# Fitting an antibody to YodB through side-chain substitutions

A surface that mixes charged and greasy groups poses an awkward chemical problem: a binder must cover the hydrocarbon without stranding charges away from water. The site considered here was such a surface, formed by helices and loops of YodB, a helix-turn-helix transcriptional regulator from Pirellulaceae. The binder was an antibody Fv. All structures and binding outcomes below were predicted by computation, and none came from an assay.

Target sequence, possibly one domain of the protein: MSPNENRSDCPVASALDLLGDRWTLLIVRDIVLGQRFAYTEIGADEGIATNVLSNRLERLVCAEVIEQFQHPTDKRRRAYLPTEKGISLVRVLVELLVWGDAHTSATSGAEFAAAIRKDRETMIAHLEAKARQSVEEFHNQQ

Starting Fv: VH: EVKLEESGGGLVQPGGSLKLSCAASGFTLSKYSMSWVRQTPDKRLELVAATFDLVNYQYYPDSVKGRFTISRDRAKNTLYLQMSSLKSEDTAMYYCTRLSYTSSFTLEYWGQGTLVTVSA VL: DIVMTQSQKFMSTSVGDRVTVTCKASQNIDDELAWYQQKPGQSPKGLIYSATTRQSGVPDRFIGSGSGTDFTLTISNVQSGDLAEYFCQQSDPLRFTFGAGTKLELK

Modelled complex:
Amino acid sequence: MSPNENRSDCPVASALDLLGDRWTLLIVRDIVLGQRFAYTEIGADEGIATNVLSNRLERLVCAEVIEQFQHPTDKRRRAYLPTEKGISLVRVLVELLVWGDAHTSATSGAEFAAAIRKDRETMIAHLEAKARQSVEEFHNQQ
Amino acid sequence: EVKLEESGGGLVQPGGSLKLSCAASGFTLSKYSMSWVRQTPDKRLELVAATFDLVNYQYYPDSVKGRFTISRDRAKNTLYLQMSSLKSEDTAMYYCTRLSYTSSFTLEYWGQGTLVTVSA
Amino acid sequence: DIVMTQSQKFMSTSVGDRVTVTCKASQNIDDELAWYQQKPGQSPKGLIYSATTRQSGVPDRFIGSGSGTDFTLTISNVQSGDLAEYFCQQSDPLRFTFGAGTKLELK
Repeated sequence: MSPNENRSDCPVASALDLLGDRWTLLIVRDIVLGQRFAYTEIGADEGIATNVLSNRLERLVCAEVIEQFQHPTDKRRRAYLPTEKGISLVRVLVELLVWGDAHTSATSGAEFAAAIRKDRETMIAHLEAKARQSVEEFHNQQ
Repeated sequence: EVKLEESGGGLVQPGGSLKLSCAASGFTLSKYSMSWVRQTPDKRLELVAATFDLVNYQYYPDSVKGRFTISRDRAKNTLYLQMSSLKSEDTAMYYCTRLSYTSSFTLEYWGQGTLVTVSA
Repeated sequence: DIVMTQSQKFMSTSVGDRVTVTCKASQNIDDELAWYQQKPGQSPKGLIYSATTRQSGVPDRFIGSGSGTDFTLTISNVQSGDLAEYFCQQSDPLRFTFGAGTKLELK
């Protein structure tokens, strides 16, 4: 075992090996919650360098959180769609948003945190359904 | 300084189409919840489209659902309202608005409005 | 949707008077109510949020009150510049709705 393999087998620690940097969950947010499937849309508001974005997308593809396709309306571009594994991160993103709204000075999305607090389970189900519908719509454009 | 400027209003026949634009300056449009609010000749205010970019959320009241589409162009920092199958009751001043996070989600910023007239 | 009712379409007043504009919600909205002022030829301007809190720069003579379903905007010492139309709004950010407005006019 390498020195790094002395890290705990905790599922939280294992999840962080994939998701635990400044950028990865923002990329997942944009794809899963924002339905930003085109490379040029993903992370556009976050100042992510293109080499970092490409590296994180490759990792997420390898982990089967997202899947890469040719963009349906511009064949020179690639699209990234969430898998069911990726859509399962909706709940993680929702809890992170609510925590961030309550405990940090961030304000963007506060209206969405308020809606979640009123009915968390209905909002999560709606977000998951929206993501699944958007994936289906992408495939139907072929 | 936050500014919203609507354009694209005009005279159109029933059944026609029109696309309104709202040029935003002083902020990044994609980071805020945006809406279109219309004011009819009798001065009534009505939400006709809302969008929350964070979660790709859109809302339309039943009066315009299926006929109106809200969208945005990130590169141009511009919000749009595509209107189709227009009816005389769609005659109104159309305002582009932004929510306030410091005023309990009130509409703190309004454009000057663009007039849409639908007449036979 | 939540229906907001402003039962008075017009109200007559004189400079220096005290007027009260009323607004009813079709269901409990707690304090999620805003008031807007619209002067002739202008877009609406926010006055009050959370039922009672004045927007920055709004004079102290504008007083919001109420909770639940019954709300009021009171304007004391009416100025000529206060002659405008006033709208209430339930401020649910996902699907807000407005009252029909109350126009404040000179006697």

Residues are numbered sequentially along each chain, without an antibody numbering scheme. In each round, a script made substitutions in the template, meaning the best design so far.

## Round 1: heavy-chain T28I, S30D and F105K

In CDR-H1, Thr28 had no lasting target contact, and Ser30 grazed the target's Arg36 and Asp45. Phe105, in CDR-H3, lay against the target's helical Ala110, Glu111 and Ala114.

The variant was expected to show far weaker binding than the template. It could not be placed reliably, leaving no new contacts to inspect. Lysine may have covered the alanines poorly, or Asp30 may have repelled the target's Asp45.

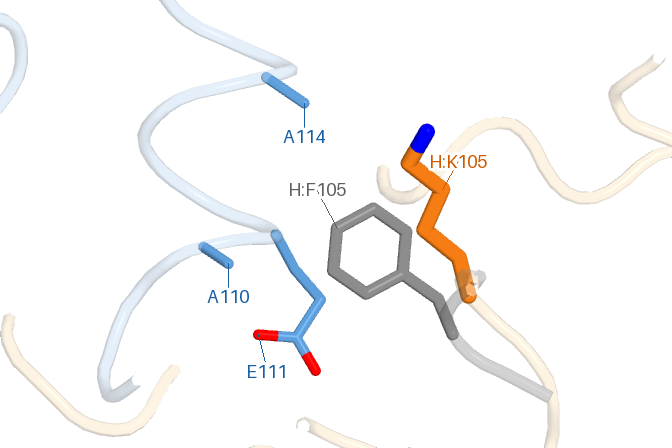
Heavy-chain F105K is shown with the old side chain in gray, the new one in orange, and target Ala110, Glu111 and Ala114 in blue. Throughout, dashed lines are the polar contacts of just the one model drawn; the text follows the consensus of the predictions, so the two can differ.

## Round 2: heavy-chain S30K and N56D, light-chain E32Q

Heavy-chain Ser30 sat at the interface's edge, while Asn56 in CDR-H2 touched the target's Gly34 and hydrogen-bonded to Gln35. Light-chain Glu32 formed a salt bridge with the target's Lys118.

Introducing these substitutions greatly weakened predicted binding, and no dependable complex emerged. Glutamine cannot form a salt bridge, and aspartate lacks asparagine's hydrogen-bond-donating amide; either loss might have mattered.

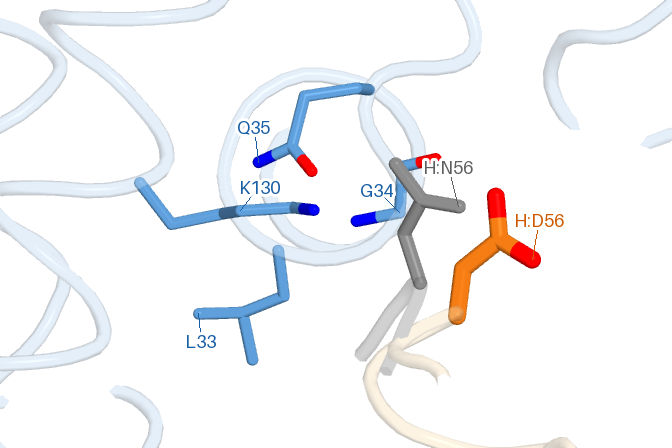
Heavy-chain N56D is overlaid on the template's pose near target Leu33, Gly34, Gln35 and Lys130.

## Round 3: heavy-chain F52N, light-chain P93N

Heavy-chain Phe52 in CDR-H2 and light-chain Pro93 in CDR-L3 both rested against the target's Glu111.

The pair pushed predicted binding sharply downward and left the binder's position uncertain. Glutamate has a hydrocarbon stem beneath its charge, and asparagines probably covered it less well than the rings had.

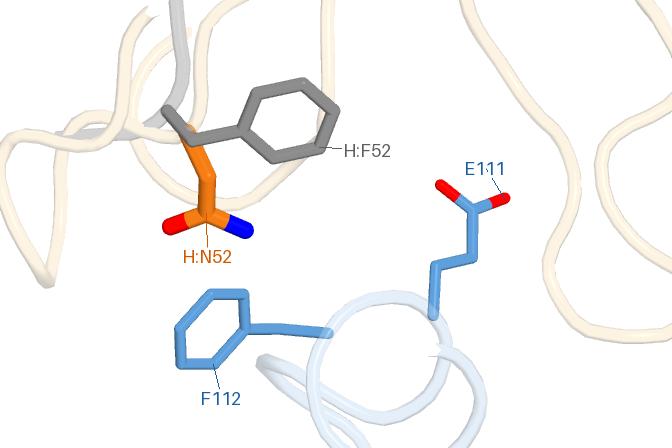
Heavy-chain F52N appears beside target Glu111 and Phe112.

## Round 4: heavy-chain F52R and F105I

Both phenylalanines touched the target's Glu111, with Phe105 also covering Ala110 and Ala114.

The binder bearing these substitutions was predicted to engage YodB far less tightly than the template. No credible arrangement was found. Although arginine can pair with glutamate, that possibility apparently did not make up for removing both aromatic rings.

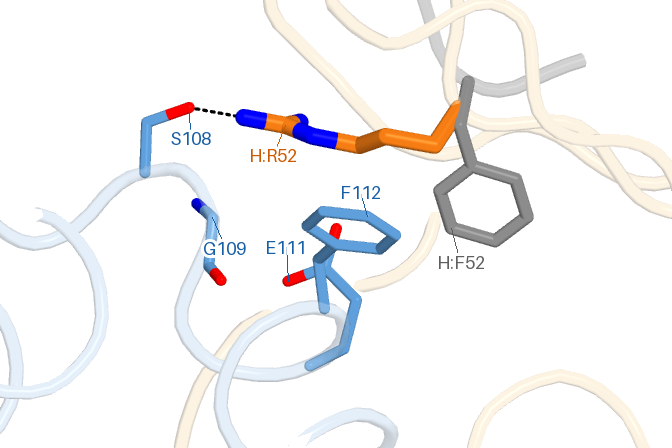
Heavy-chain F52R is drawn with target Ser108, Gly109, Glu111 and Phe112.

## Round 5: heavy-chain K31N, Y101L and F105T

Lys31 hydrogen-bonded through its backbone to the target's Ser108. Tyr101, in CDR-H3, lay along the target's Thr107, Ser108 and Glu111 and hydrogen-bonded to that glutamate. Phe105 covered the adjoining helix.

Much weaker binding was expected of this variant, whose placement remained unresolved. Asn31 could in principle have kept a backbone bond, so suspicion fell more on the smaller CDR-H3 side chains.

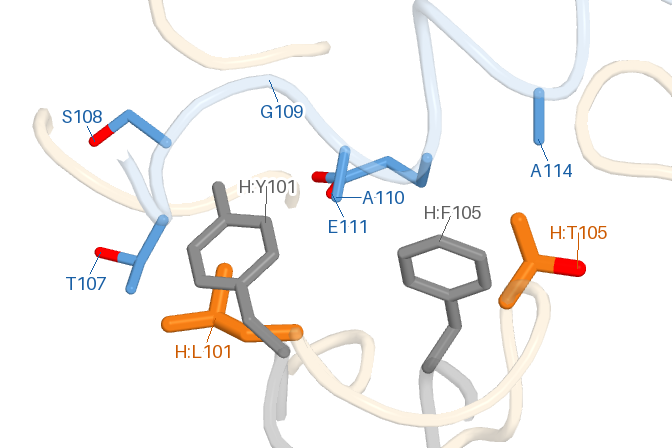
Heavy-chain Y101L and F105T are shown against the target stretch from Thr107 to Glu111, plus Ala114.

## Round 6: heavy-chain T28K, L54I and S104G

Neither Thr28 nor Ser104 in CDR-H3 touched the target consistently. Leu54, in CDR-H2, leaned against the target's Arg29.

With these substitutions introduced, predicted binding improved, and the variant became the template. Ile54 still met Arg29, Lys28 and Gly104 made no persistent contact, and heavy-chain framework Arg74 lost its salt bridge to the target's Asp45. The contacts did not explain the gain. Isoleucine's branching or glycine's flexibility might have helped a loop settle, but neither was tested alone.

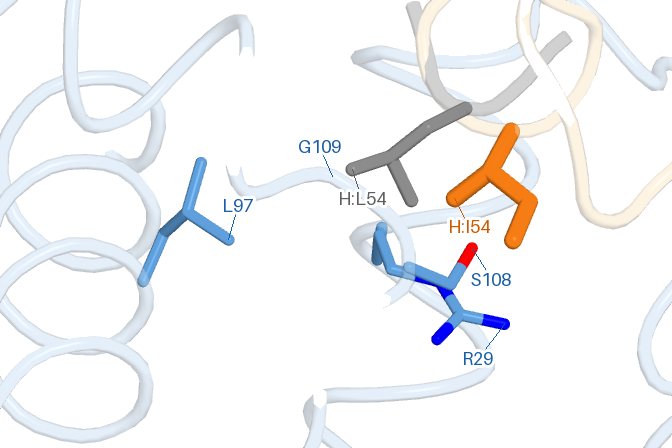
Heavy-chain L54I sits among target Arg29, Leu97, Ser108 and Gly109.

## Round 7: heavy-chain V55T, Y101F and F105L

Val55, in CDR-H2, touched the target's Phe112. Tyr101 still hydrogen-bonded to the target's Glu111, and Phe105 still lay over the helix.

These substitutions drove predicted binding steeply downward, with no trustworthy pose. Each looked conservative, yet together they put a hydroxyl beside a hydrophobic ring, removed the hydroxyl available to Glu111, and traded a flat aromatic face for a branched chain. Any of these could have contributed.

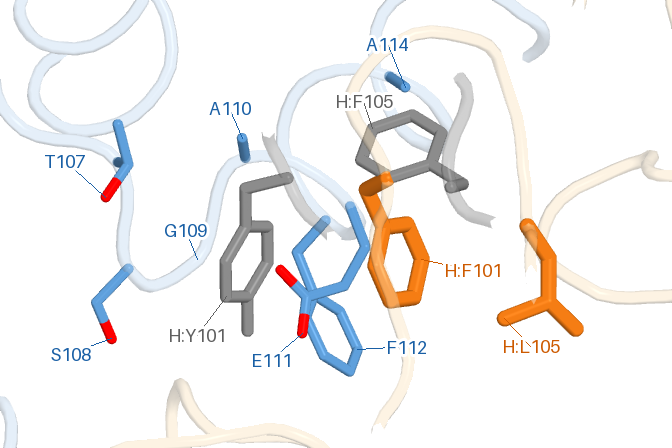
Heavy-chain Y101F and F105L are overlaid on the template's pose near target Thr107, Ser108, Ala110, Glu111 and Ala114.

## Round 8: heavy-chain S30I and N56R

In this template, Ser30 hydrogen-bonded to the target's Asp45. Asn56 touched the target's Gly34 and Gln35, hydrogen-bonded to Gln35, and made a backbone-to-backbone bond with Leu33.

The resulting binder was modelled as engaging the target less tightly than the template. Ile30 merely brushed Asp45. Arg56 formed salt bridges with the target's Asp30 and Glu46 and bonded to the backbones of Gly34 and Ala44, but also approached the like charges of Arg29 and Arg36. Elsewhere, heavy-chain Ile54 left Arg29, and heavy-chain Gln58 lost its hydrogen bond to the target's Lys130. Repulsion and lost contacts plausibly outweighed the new salt bridges.

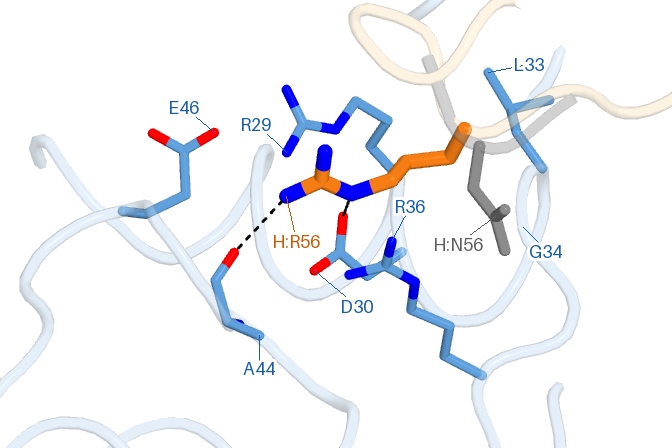
Heavy-chain N56R is shown near target Arg29, Asp30, Arg36 and Glu46, with the template laid onto the variant's pose.

## Round 9: heavy-chain V55I and Y57K

Val55 and Tyr57, both in CDR-H2, pressed against the target's Phe112.

This variant was expected to bind far more weakly than the template, and its orientation could not be established. Isoleucine preserved hydrophobic character, whereas lysine replaced a ring with a flexible, charged chain, making Y57K the likelier cause.

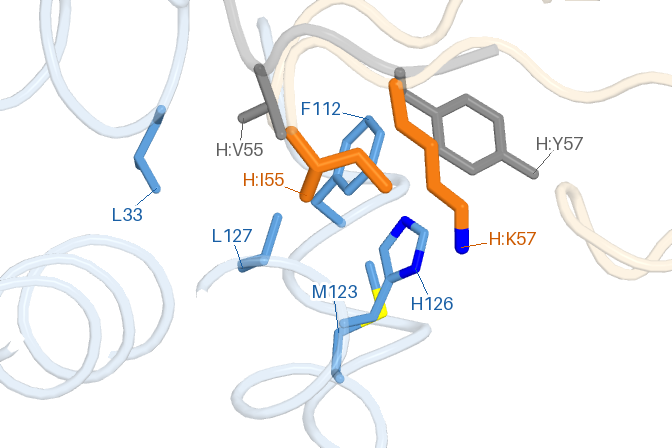
Heavy-chain V55I and Y57K are overlaid on the template's pose near target Leu33, Phe112, Met123, His126 and Leu127.

## Round 10: heavy-chain D53V, light-chain L94T

Heavy-chain Asp53, in CDR-H2, formed a salt bridge with the target's Arg36 but also lay near its Asp45. Light-chain Leu94, in CDR-L3, touched the target's Glu111 and Phe112.

Introducing the pair left predicted binding essentially unchanged, so the template was kept. Val53 only skimmed the target's Ser108, Gly109, Glu111 and Phe112, and Thr94 had no lasting contact. Meanwhile, heavy-chain Tyr57 reached the target's His126, and light-chain Asp92 gained a salt bridge to its Lys118. Removing Asp53 gave up both an attraction and a repulsion, and the new contacts may have offset the remaining losses.

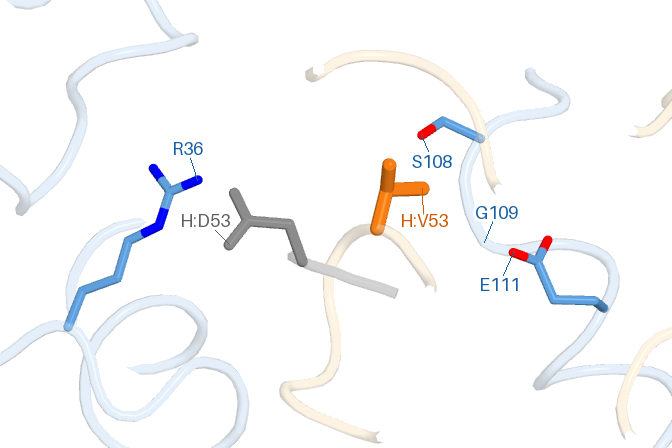
Heavy-chain D53V appears with target Arg36, Ser108, Gly109 and Glu111.

## Round 11: heavy-chain F52A, Y57D and Y101F

Phe52 now lay against the target's Gly109 and Phe112. Tyr57 also touched Phe112, and Tyr101 hydrogen-bonded to the target's Glu111.

The trio sent predicted binding far downward, and no convincing complex formed. Stripping both rings from around Phe112 while deleting the hydroxyl at heavy-chain position 101 probably cost both packing and hydrogen bonding.

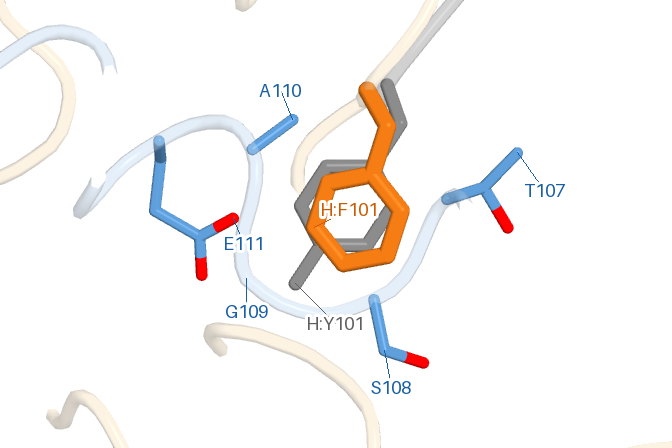
Heavy-chain Y101F is drawn beside target Thr107, Ser108, Gly109, Ala110 and Glu111.

## Round 12: heavy-chain F52Y and F105N

Phe52 covered the target's Gly109 and Phe112, while Phe105 covered its Ala110, Glu111 and Ala114.

The binder carrying this pair was predicted to hold the target less tightly than the template. Its pose shifted, and neither new residue kept a stable contact. Heavy-chain Lys31 and Asn56 also lost their backbone bonds to the target's Ser108 and Leu33, respectively. Tyrosine retained a ring, so the small, polar Asn105 was the more plausible source of the shift.

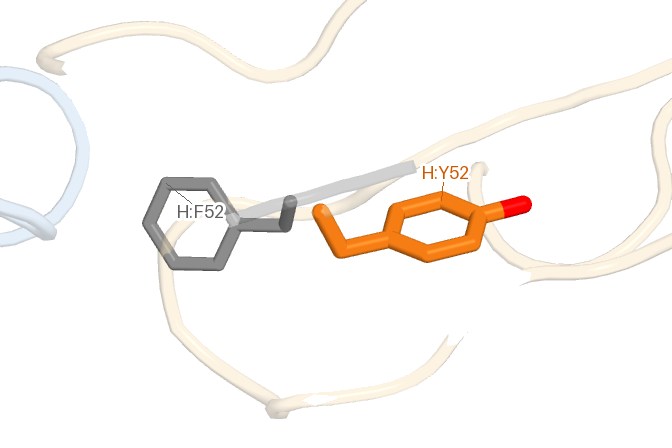
Heavy-chain F52Y is shown with the template laid onto the variant's pose, with no target residue near enough to draw.

## Round 13: heavy-chain S30K and F105R

Ser30 hydrogen-bonded to the target's Asp45, and Phe105 lay beside its Glu111 and the helical alanines.

The variant was expected to show much weaker binding than the template, and no well-defined pose resulted. Both substitutions offered positive charge to nearby acids, but arginine may have suited the alanine surface poorly, and Lys30 may have been repelled by the target's Arg36.

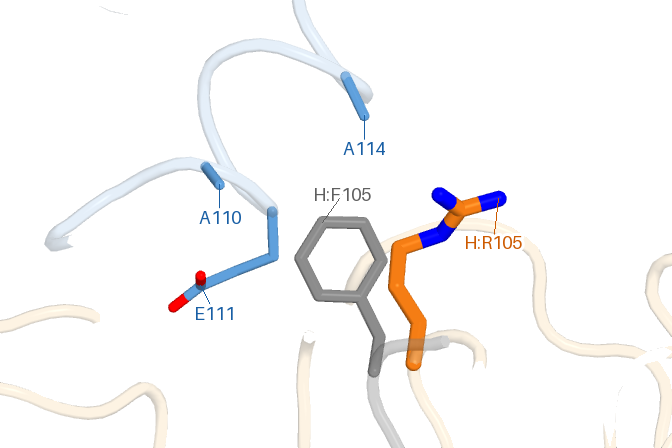
Heavy-chain F105R is shown against target Ala110, Glu111 and Ala114.

## Round 14: heavy-chain I54L, light-chain L94N

Heavy-chain Ile54 rested on the target's Arg29, and light-chain Leu94 on its Glu111 and Phe112.

When these substitutions entered the template, predicted binding weakened greatly and the placement became unreliable. Restoring Leu54 may have undone part of the gain in round 6, or asparagine may have fitted poorly beside Phe112. Neither explanation was secure, since the starting design accommodated Leu54, and round 10 tolerated polar Thr94.

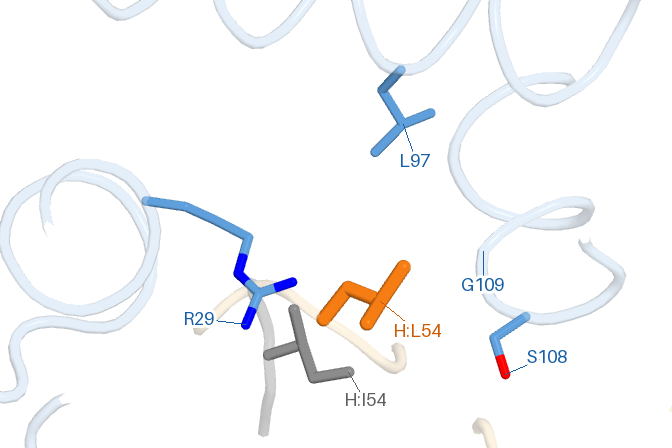
Heavy-chain I54L appears among target Arg29, Leu97, Ser108 and Gly109.

## Round 15: heavy-chain F52Y and V55I

Phe52 touched the target's Gly109 and Phe112, and Val55 touched Phe112 too.

Together, the substitutions pushed predicted binding upward, and the variant became the template. Tyr52 kept the ring's contacts and added hydrogen bonds to the target's Ser108 and the backbone of Gly109. Ile55 bridged the target's Leu33 and Phe112. These small additions probably extended an existing fit, though their contributions could not be separated. Each had appeared in a losing variant, which strengthened the suspicion against their earlier companions, F105N and Y57K.

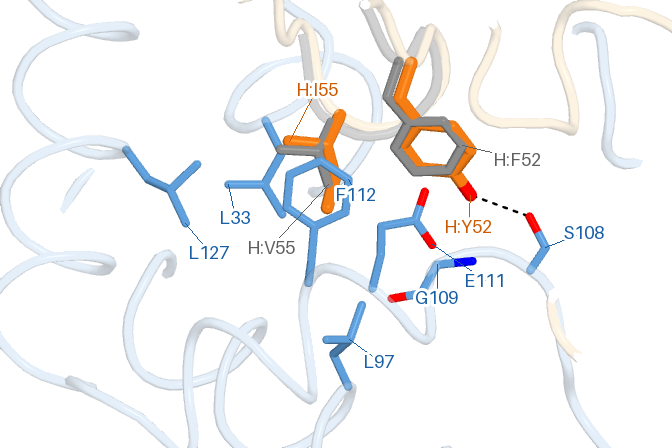
Heavy-chain F52Y and V55I are drawn with target Leu33, Ser108, Gly109 and Phe112.

## Round 16: heavy-chain N56H and F105N

Asn56 touched the target's Gly34 and hydrogen-bonded to Gln35 and the backbone of Leu33. Phe105 remained against the target's Ala110, Glu111 and Ala114.

The binder bearing this pair was predicted to engage YodB far less tightly than the template, and it could not be positioned with confidence. Losing the ring at position 105 probably hurt, and bulkier His56 may also have disturbed the fit against the target's loop.

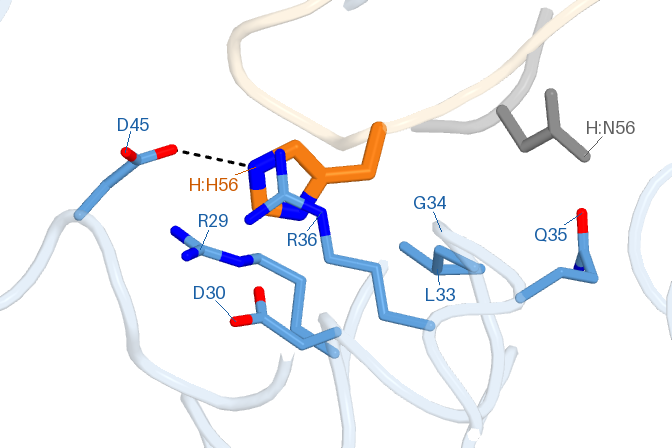
Heavy-chain N56H is shown near target Arg29, Leu33, Gly34, Gln35 and Arg36.

## The resulting design

The best design came from round 15 and carried heavy-chain T28K, F52Y, L54I, V55I and S104G, with the light chain unchanged. Its predicted binding was far better than the starting design's, and its interface was modelled with confidence.

Final Fv: VH: EVKLEESGGGLVQPGGSLKLSCAASGFKLSKYSMSWVRQTPDKRLELVAATYDIINYQYYPDSVKGRFTISRDRAKNTLYLQMSSLKSEDTAMYYCTRLSYTSGFTLEYWGQGTLVTVSA VL: DIVMTQSQKFMSTSVGDRVTVTCKASQNIDDELAWYQQKPGQSPKGLIYSATTRQSGVPDRFIGSGSGTDFTLTISNVQSGDLAEYFCQQSDPLRFTFGAGTKLELK

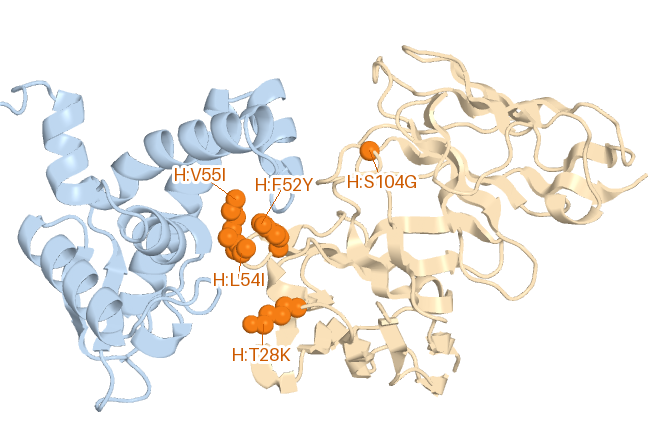
The final complex shows the target in pale blue, the binder in pale orange, and the side chains that differ from the start as orange spheres.

## What this target wants from a binder

The predictions favored close packing and well-placed hydrogen bonds around the target's Thr107 to Ala115 stretch. There, heavy-chain Phe105 covered the helical alanines, and Ser33 and Tyr101 hydrogen-bonded to the target's Glu111, which heavy-chain Leu99 and light-chain Pro93 and Leu94 flanked. Every variant replacing Phe105 or Tyr101 fared worse, although always with other substitutions present.

In heavy-chain CDR-H2, the predictions favored rings at positions 52 and 57 around the target's Phe112, with a hydroxyl at 52 reaching Ser108 and Gly109. Branched hydrocarbon suited position 54 against the target's Arg29 and position 55 against Leu33 and Phe112, while a compact, neutral amide suited position 56 beside Gln35. Light-chain Glu32 supplied an acid for the target's Lys118, whereas heavy-chain Asp53, caught between opposite charges, appeared replaceable.

The predictions argued against shrinking the interface's aromatic side chains or exchanging them for charged ones, and against chasing salt bridges where like charges also lay close. They favored modest changes that preserved the existing packing and extended it.